The target was the Xcc1710-like domain-containing protein from Gammaproteobacteria.

Target sequence: MVTLFLAIAVQFQLDNNENIEAIVTVCEDYIDTRNTRLKESFLITPEAVIPHWRPNRAIDIRSADLEALLETKAEIYLVGTGPDQYFPQALELQSFIKIGKTIDFMHSRAACHTYNLLAGEGRKVAAAIIIESD

Starting minibinder sequence: NKKKSSIKDKAVELLIEHWKDYRVDNYEERVEKFEKRLKKVIPDDDDKLVKMIVEAFKRIYYQIRFNPDMTEEEVRRKFVHFIEIIKLAVQ

All structures and all changes in binding described here came from prediction, not from measurement.

The first variant carried Met52Ile, in helix 3 of the binder, where the methionine had rested against Gly100 in a target loop. Predicted affinity fell sharply. The variant could not be placed on the target with confidence, so its contacts were unknown. Isoleucine is hydrophobic like methionine, but it is shorter and branches at the beta carbon, which may have kept it from lying along the loop.

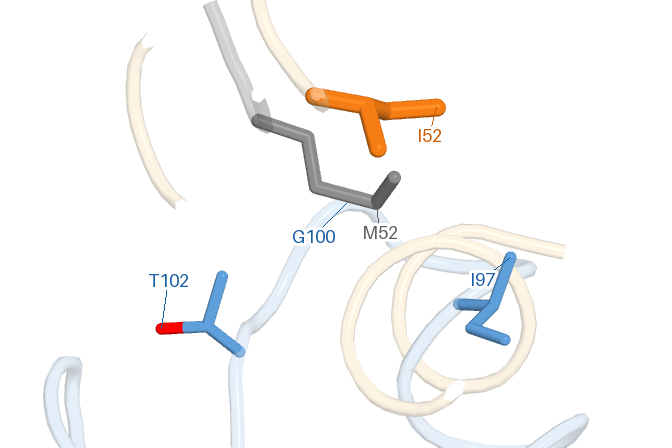
Met52Ile overlaid on the starting design's pose near target Ile97, Gly100 and Thr102, with the old side chain gray, the new one orange and target residues blue. Throughout, dashed lines are the polar contacts of just the one model drawn; the discussion ignores those that don't recur across predictions.

Met52Arg replaced the same methionine, the neighbor of target Gly100, with a long, charged side chain. It was a poorer predicted binder, though by a smaller margin than the isoleucine variant. Again no reliable pose emerged. Arginine perhaps preserved some of methionine's reach and flexibility while bringing a charge that the site did not suit.

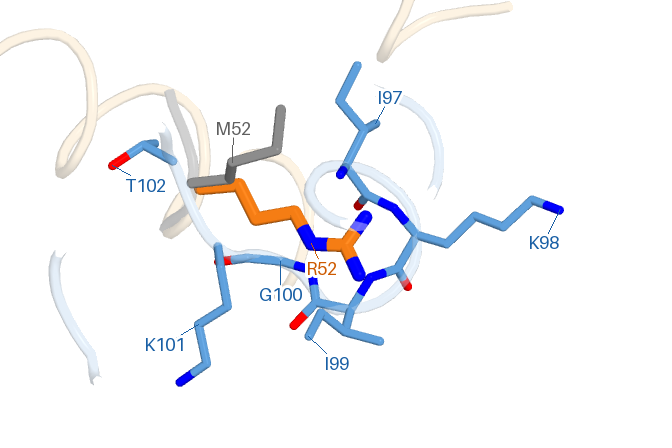
Met52Arg overlaid on the starting design's pose, beside the target stretch from Ile97 to Thr102.

Glu74Ala shortened a residue in binder helix 4 that had packed against target Gln85 and shared a backbone hydrogen bond with it. Computed binding was essentially unchanged, and the starting design remained the current lead. Alanine gave up the packing but kept the hydrogen bond, suggesting that the glutamate side chain had contributed little.

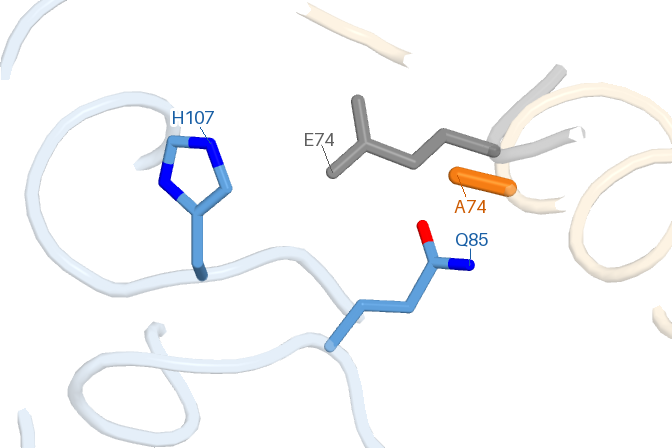
Glu74Ala with target Gln85 and His107.

Lys78Leu lay one turn farther along helix 4, where the lysine had leaned on target Phe87 and donated a hydrogen bond to the backbone of target Phe105. The mutation was expected to enhance affinity, and this variant became the current lead. Leucine kept only the Phe87 contact. Elsewhere, binder Arg59 lost its hydrogen bond to target Thr102, and binder His81 lost both its bond to the target's Pro88 backbone and its packing on Phe105. A nonpolar partner for the Phe87 ring, with no charge to strip of water, probably outweighed these losses.

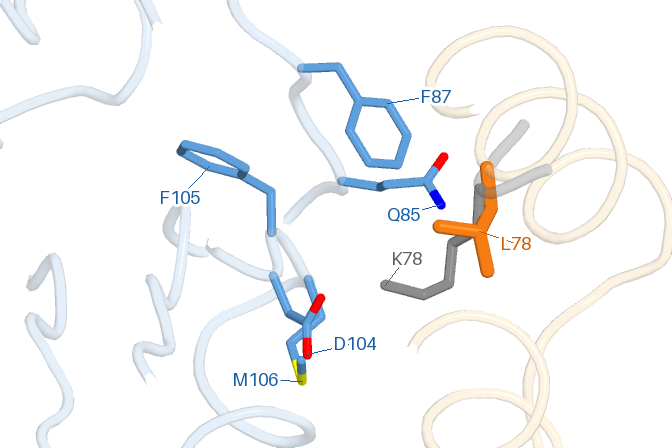
Lys78Leu with target Gln85, Phe87 and Asp104 to Met106.

Phe66Asn was tried on that background, in helix 3. The phenylalanine had packed on Leu117 of a target helix and shared a backbone hydrogen bond with target His113. Predicted affinity rose, and the mutation joined the current lead. Asparagine preserved both interactions. In addition, binder Met52 and Tyr62 came against target Thr102 and Thr114, respectively, while binder Arg59 regained its bond to Thr102 and no longer sat near the like charge of target Arg123. The smaller residue may have let helix 3 settle more snugly along its length.

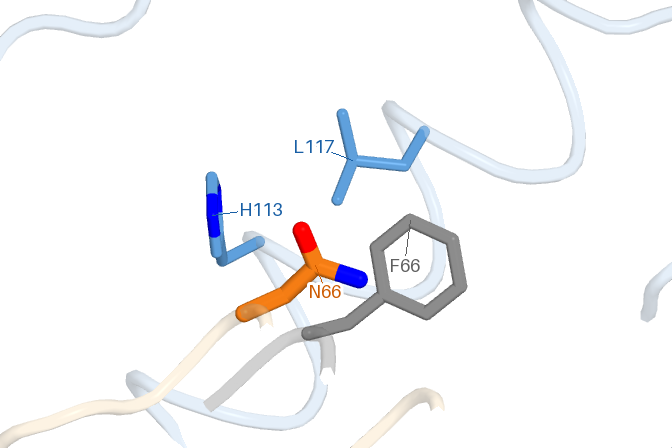
Phe66Asn with target His113 and Leu117.

Glu55Gln removed a negative charge from a helix 3 residue that had made no lasting contact with the target. The variant was about as good a predicted binder as the current lead and was not kept. Glutamine found no steady partner either, and a contact between binder Met52 and target Ile97 disappeared at no evident cost. The charge here seemed to matter little.

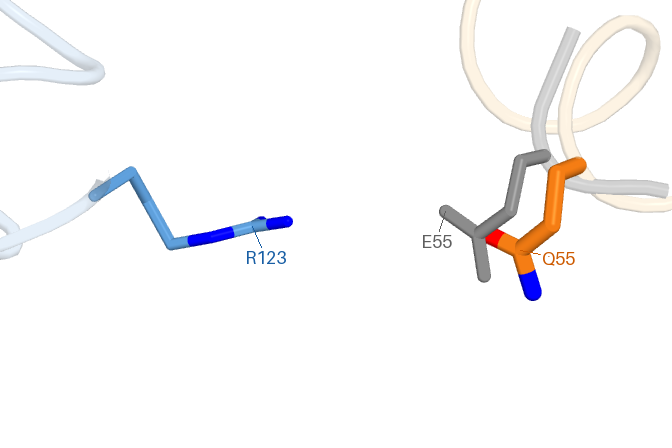
Glu55Gln with target Arg123.

Ile85Thr put a smaller, more polar residue into helix 4, where the isoleucine had packed against target Ala90, Leu93 and Ile97. Predicted affinity held about level, so the current lead kept isoleucine. Threonine touched only Ile97. Its similar branched shape may have been enough, with binder Leu88 nearby to cover part of the same hydrophobic patch.

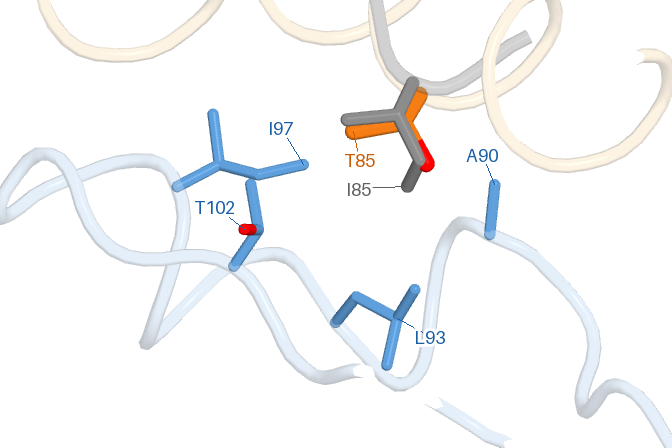
Ile85Thr with target Ala90, Leu93, Ile97 and Thr102.

Asn66Arg exchanged the asparagine, with its backbone hydrogen bond to target His113 and its packing on target Leu117, for a long cation. Computed binding went down. Arginine still lay against Leu117, but the His113 bond was gone, and binder Ile85 lost touch with target Ala90. Since phenylalanine and arginine both fared worse than asparagine, this site appeared to prefer a compact side chain.

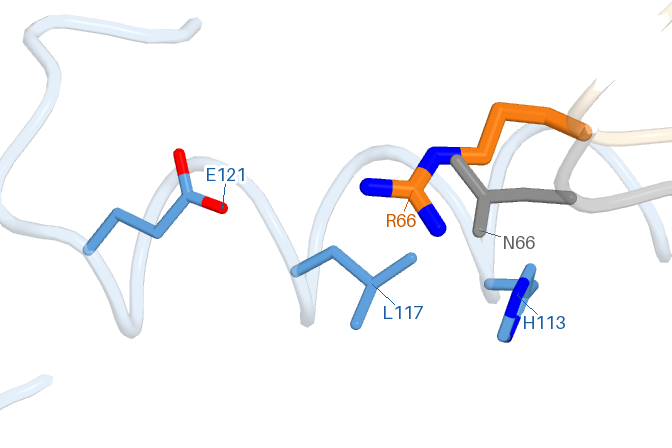
Asn66Arg with target His113, Leu117 and Glu121.

Tyr62Phe removed a hydroxyl group from helix 3. The tyrosine had packed against target Thr114, Leu117 and Leu118 and had hydrogen bonded to target Glu121. This variant was a better predicted binder and became the current lead, now Tyr62Phe+Phe66Asn+Lys78Leu. Phenylalanine retained all the packing and lost only the hydrogen bond. A hydroxyl must give up water to enter an interface, and its bond to Glu121 may not have repaid that cost on this largely nonpolar surface.

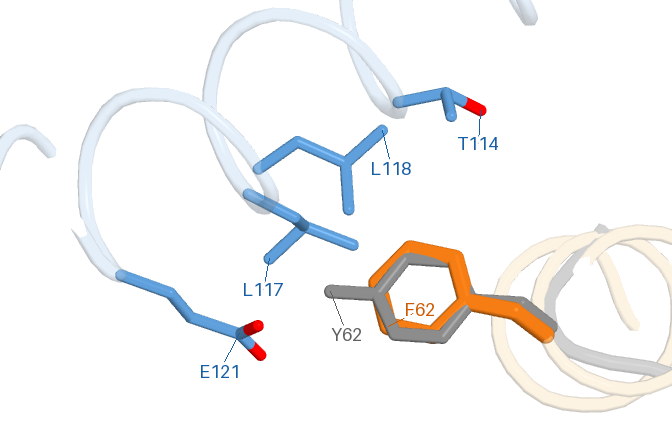
Tyr62Phe with target Thr114, Leu117, Leu118 and Glu121.

His81Phe changed a helix 4 residue whose only partner in the current lead was target Phe87. The mutation was expected to reduce affinity. Yet phenylalanine touched more of the target, packing on Pro88, Leu93 and Phe105 as well as Phe87. The contacts did not explain the decline, and they showed that broader packing need not mean stronger predicted binding.

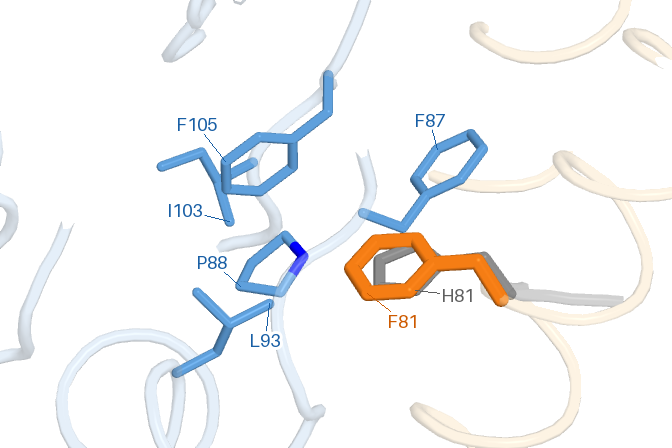
His81Phe with target Phe87, Pro88, Leu93, Ile103 and Phe105.

Leu78Lys restored the original lysine in place of the leucine that packed on target Phe87. Computed binding went down steeply. Lysine kept that contact and again bonded to the target's Phe105 backbone. Binder His81 recovered its bond to the Pro88 backbone and its packing on Phe105, while binder Ile85 lost target Ala90. Leucine had now been favored on two backgrounds, strengthening the inference that hydrophobic contact with Phe87 was worth more than these hydrogen bonds.

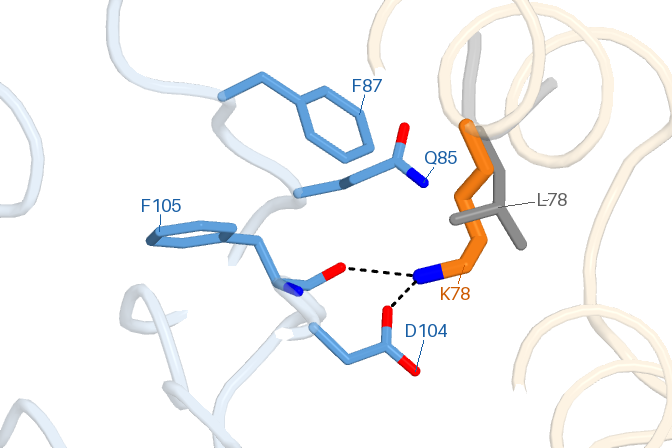
Leu78Lys with target Gln85, Phe87, Asp104 and Phe105.

Met52Val shortened the binder methionine, which by then rested on both Gly100 and Thr102 of the target. The result was a much poorer predicted binder. Valine made no steady contact, and binder Arg59 stopped packing on target Asp104. The short, beta-branched valine and isoleucine had both cost more than arginine, so the position probably needed a long, flexible side chain, preferably uncharged.

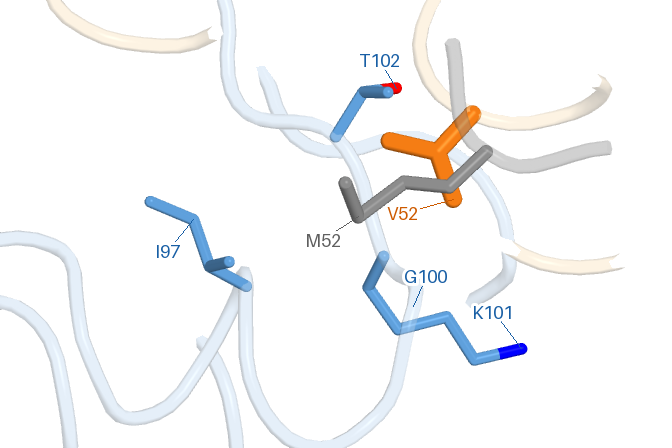
Met52Val with target Ile97, Gly100, Lys101 and Thr102.

Arg59Asn altered a helix 3 residue that had hydrogen bonded to target Thr102 and had both packed against and formed a salt bridge with target Asp104. Predicted affinity fell. Asparagine kept the hydrogen bond and the packing, but a neutral amide cannot form a salt bridge. Binder Glu55 also took over from Met52 in touching Thr102. The lost charge pairing was the likeliest cause.

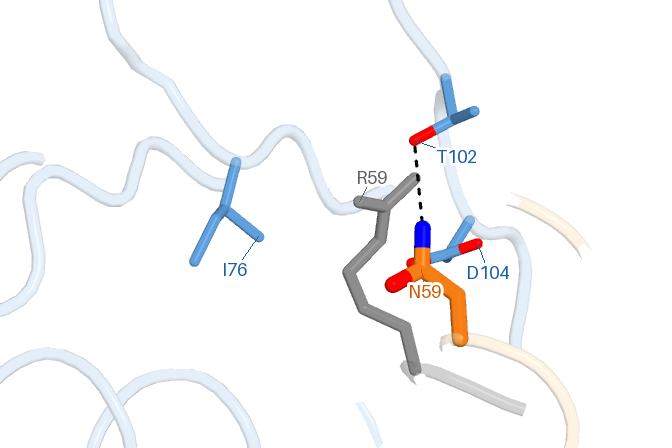
Arg59Asn with target Ile76, Thr102 and Asp104.

Asn67Asp introduced a negative charge into the binder loop after helix 3, where the asparagine had only grazed target Ala110, His113 and Thr114. The mutation was expected to reduce affinity greatly, and the model gave no dependable pose. Such light contacts did not account for so large an effect. The carboxylate may have been poorly hydrated beside the target helix, or may have changed the shape of the loop.

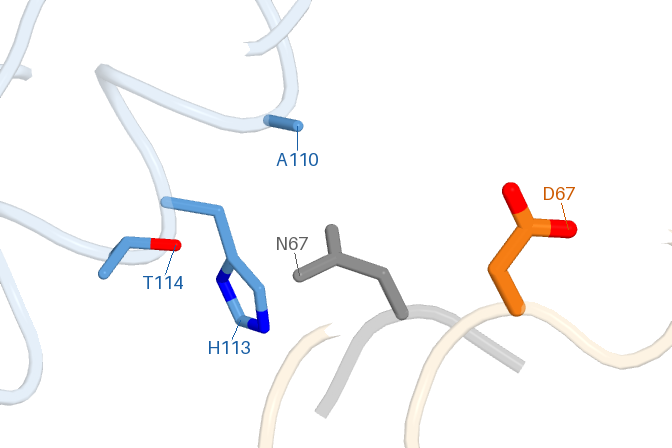
Asn67Asp overlaid on the current lead's pose, near target Ala110, His113 and Thr114.

Gln63Thr placed a short, branched residue in helix 3, where the glutamine had packed on target Met106. Predicted affinity dropped far below that of the current lead. Threonine still touched Met106, so no lost contact explained the drop. It may have filled the space less well, and beta-branched residues also tend to be less favorable in helices.

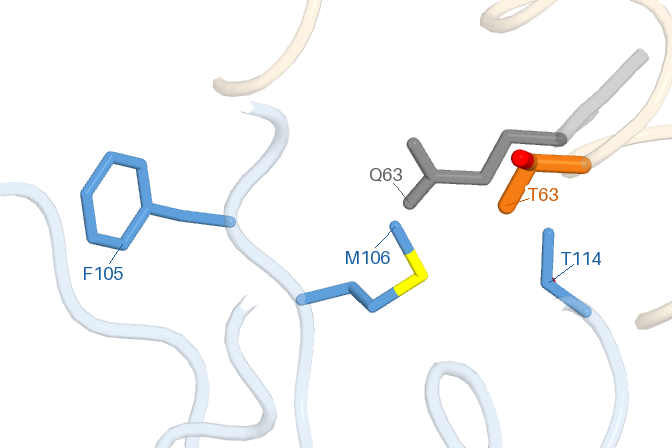
Gln63Thr with target Phe105, Met106 and Thr114.

Gln63Phe put an aromatic ring in place of the same glutamine, next to target Met106. Computed binding went down by a wide margin, and the variant's position on the target was uncertain. The rigid ring may have been too bulky. Together with the threonine result, this suggested a site suited to glutamine's slender, flexible shape.

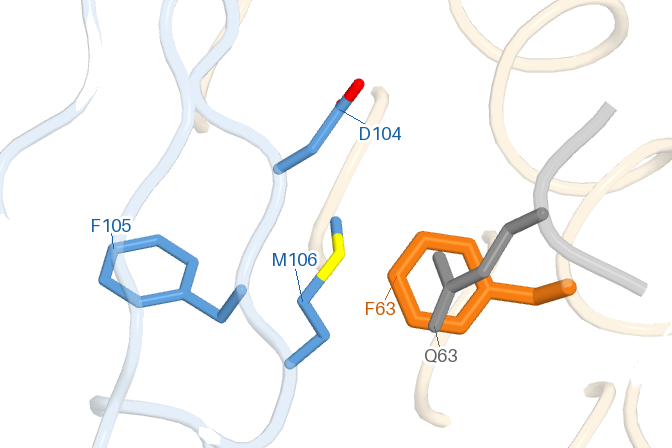
Gln63Phe overlaid on the current lead's pose, near target Asp104, Phe105 and Met106.

The best design overall was Tyr62Phe+Phe66Asn+Lys78Leu, a far better predicted binder than the starting design, with a confidently modelled interface.

Final sequence: NKKKSSIKDKAVELLIEHWKDYRVDNYEERVEKFEKRLKKVIPDDDDKLVKMIVEAFKRIYFQIRNNPDMTEEEVRRLFVHFIEIIKLAVQ

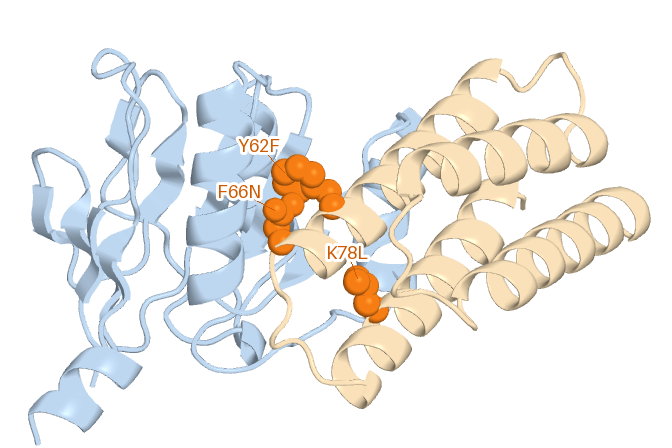
The final complex, with the target pale blue, the binder pale orange and the side chains that differ from the start as orange spheres.

Overall, the predictions favored a binder that met this target's nonpolar surfaces with nonpolar side chains. On helix 3, they favored Phe62 against target Thr114, Leu117 and Leu118, a compact Asn66 beside target His113, and a positive Arg59 paired with target Asp104. Long, unbranched, neutral side chains were preferred at binder positions 52 and 63, with methionine on the target's Gly100 loop and glutamine on its Met106. On helix 4, they favored Leu78 and His81 against target Phe87. Binder Arg77 and Leu88 also made contact but went untested, while positions 55, 74 and 85 tolerated the substitutions tried.

The predictions argued against beta-branched residues at binder positions 52 and 63, arginine at 52, large side chains at 66, phenylalanine at 63 or 81, lysine at 78, loss of the positive charge at 59, and a negative charge at 67.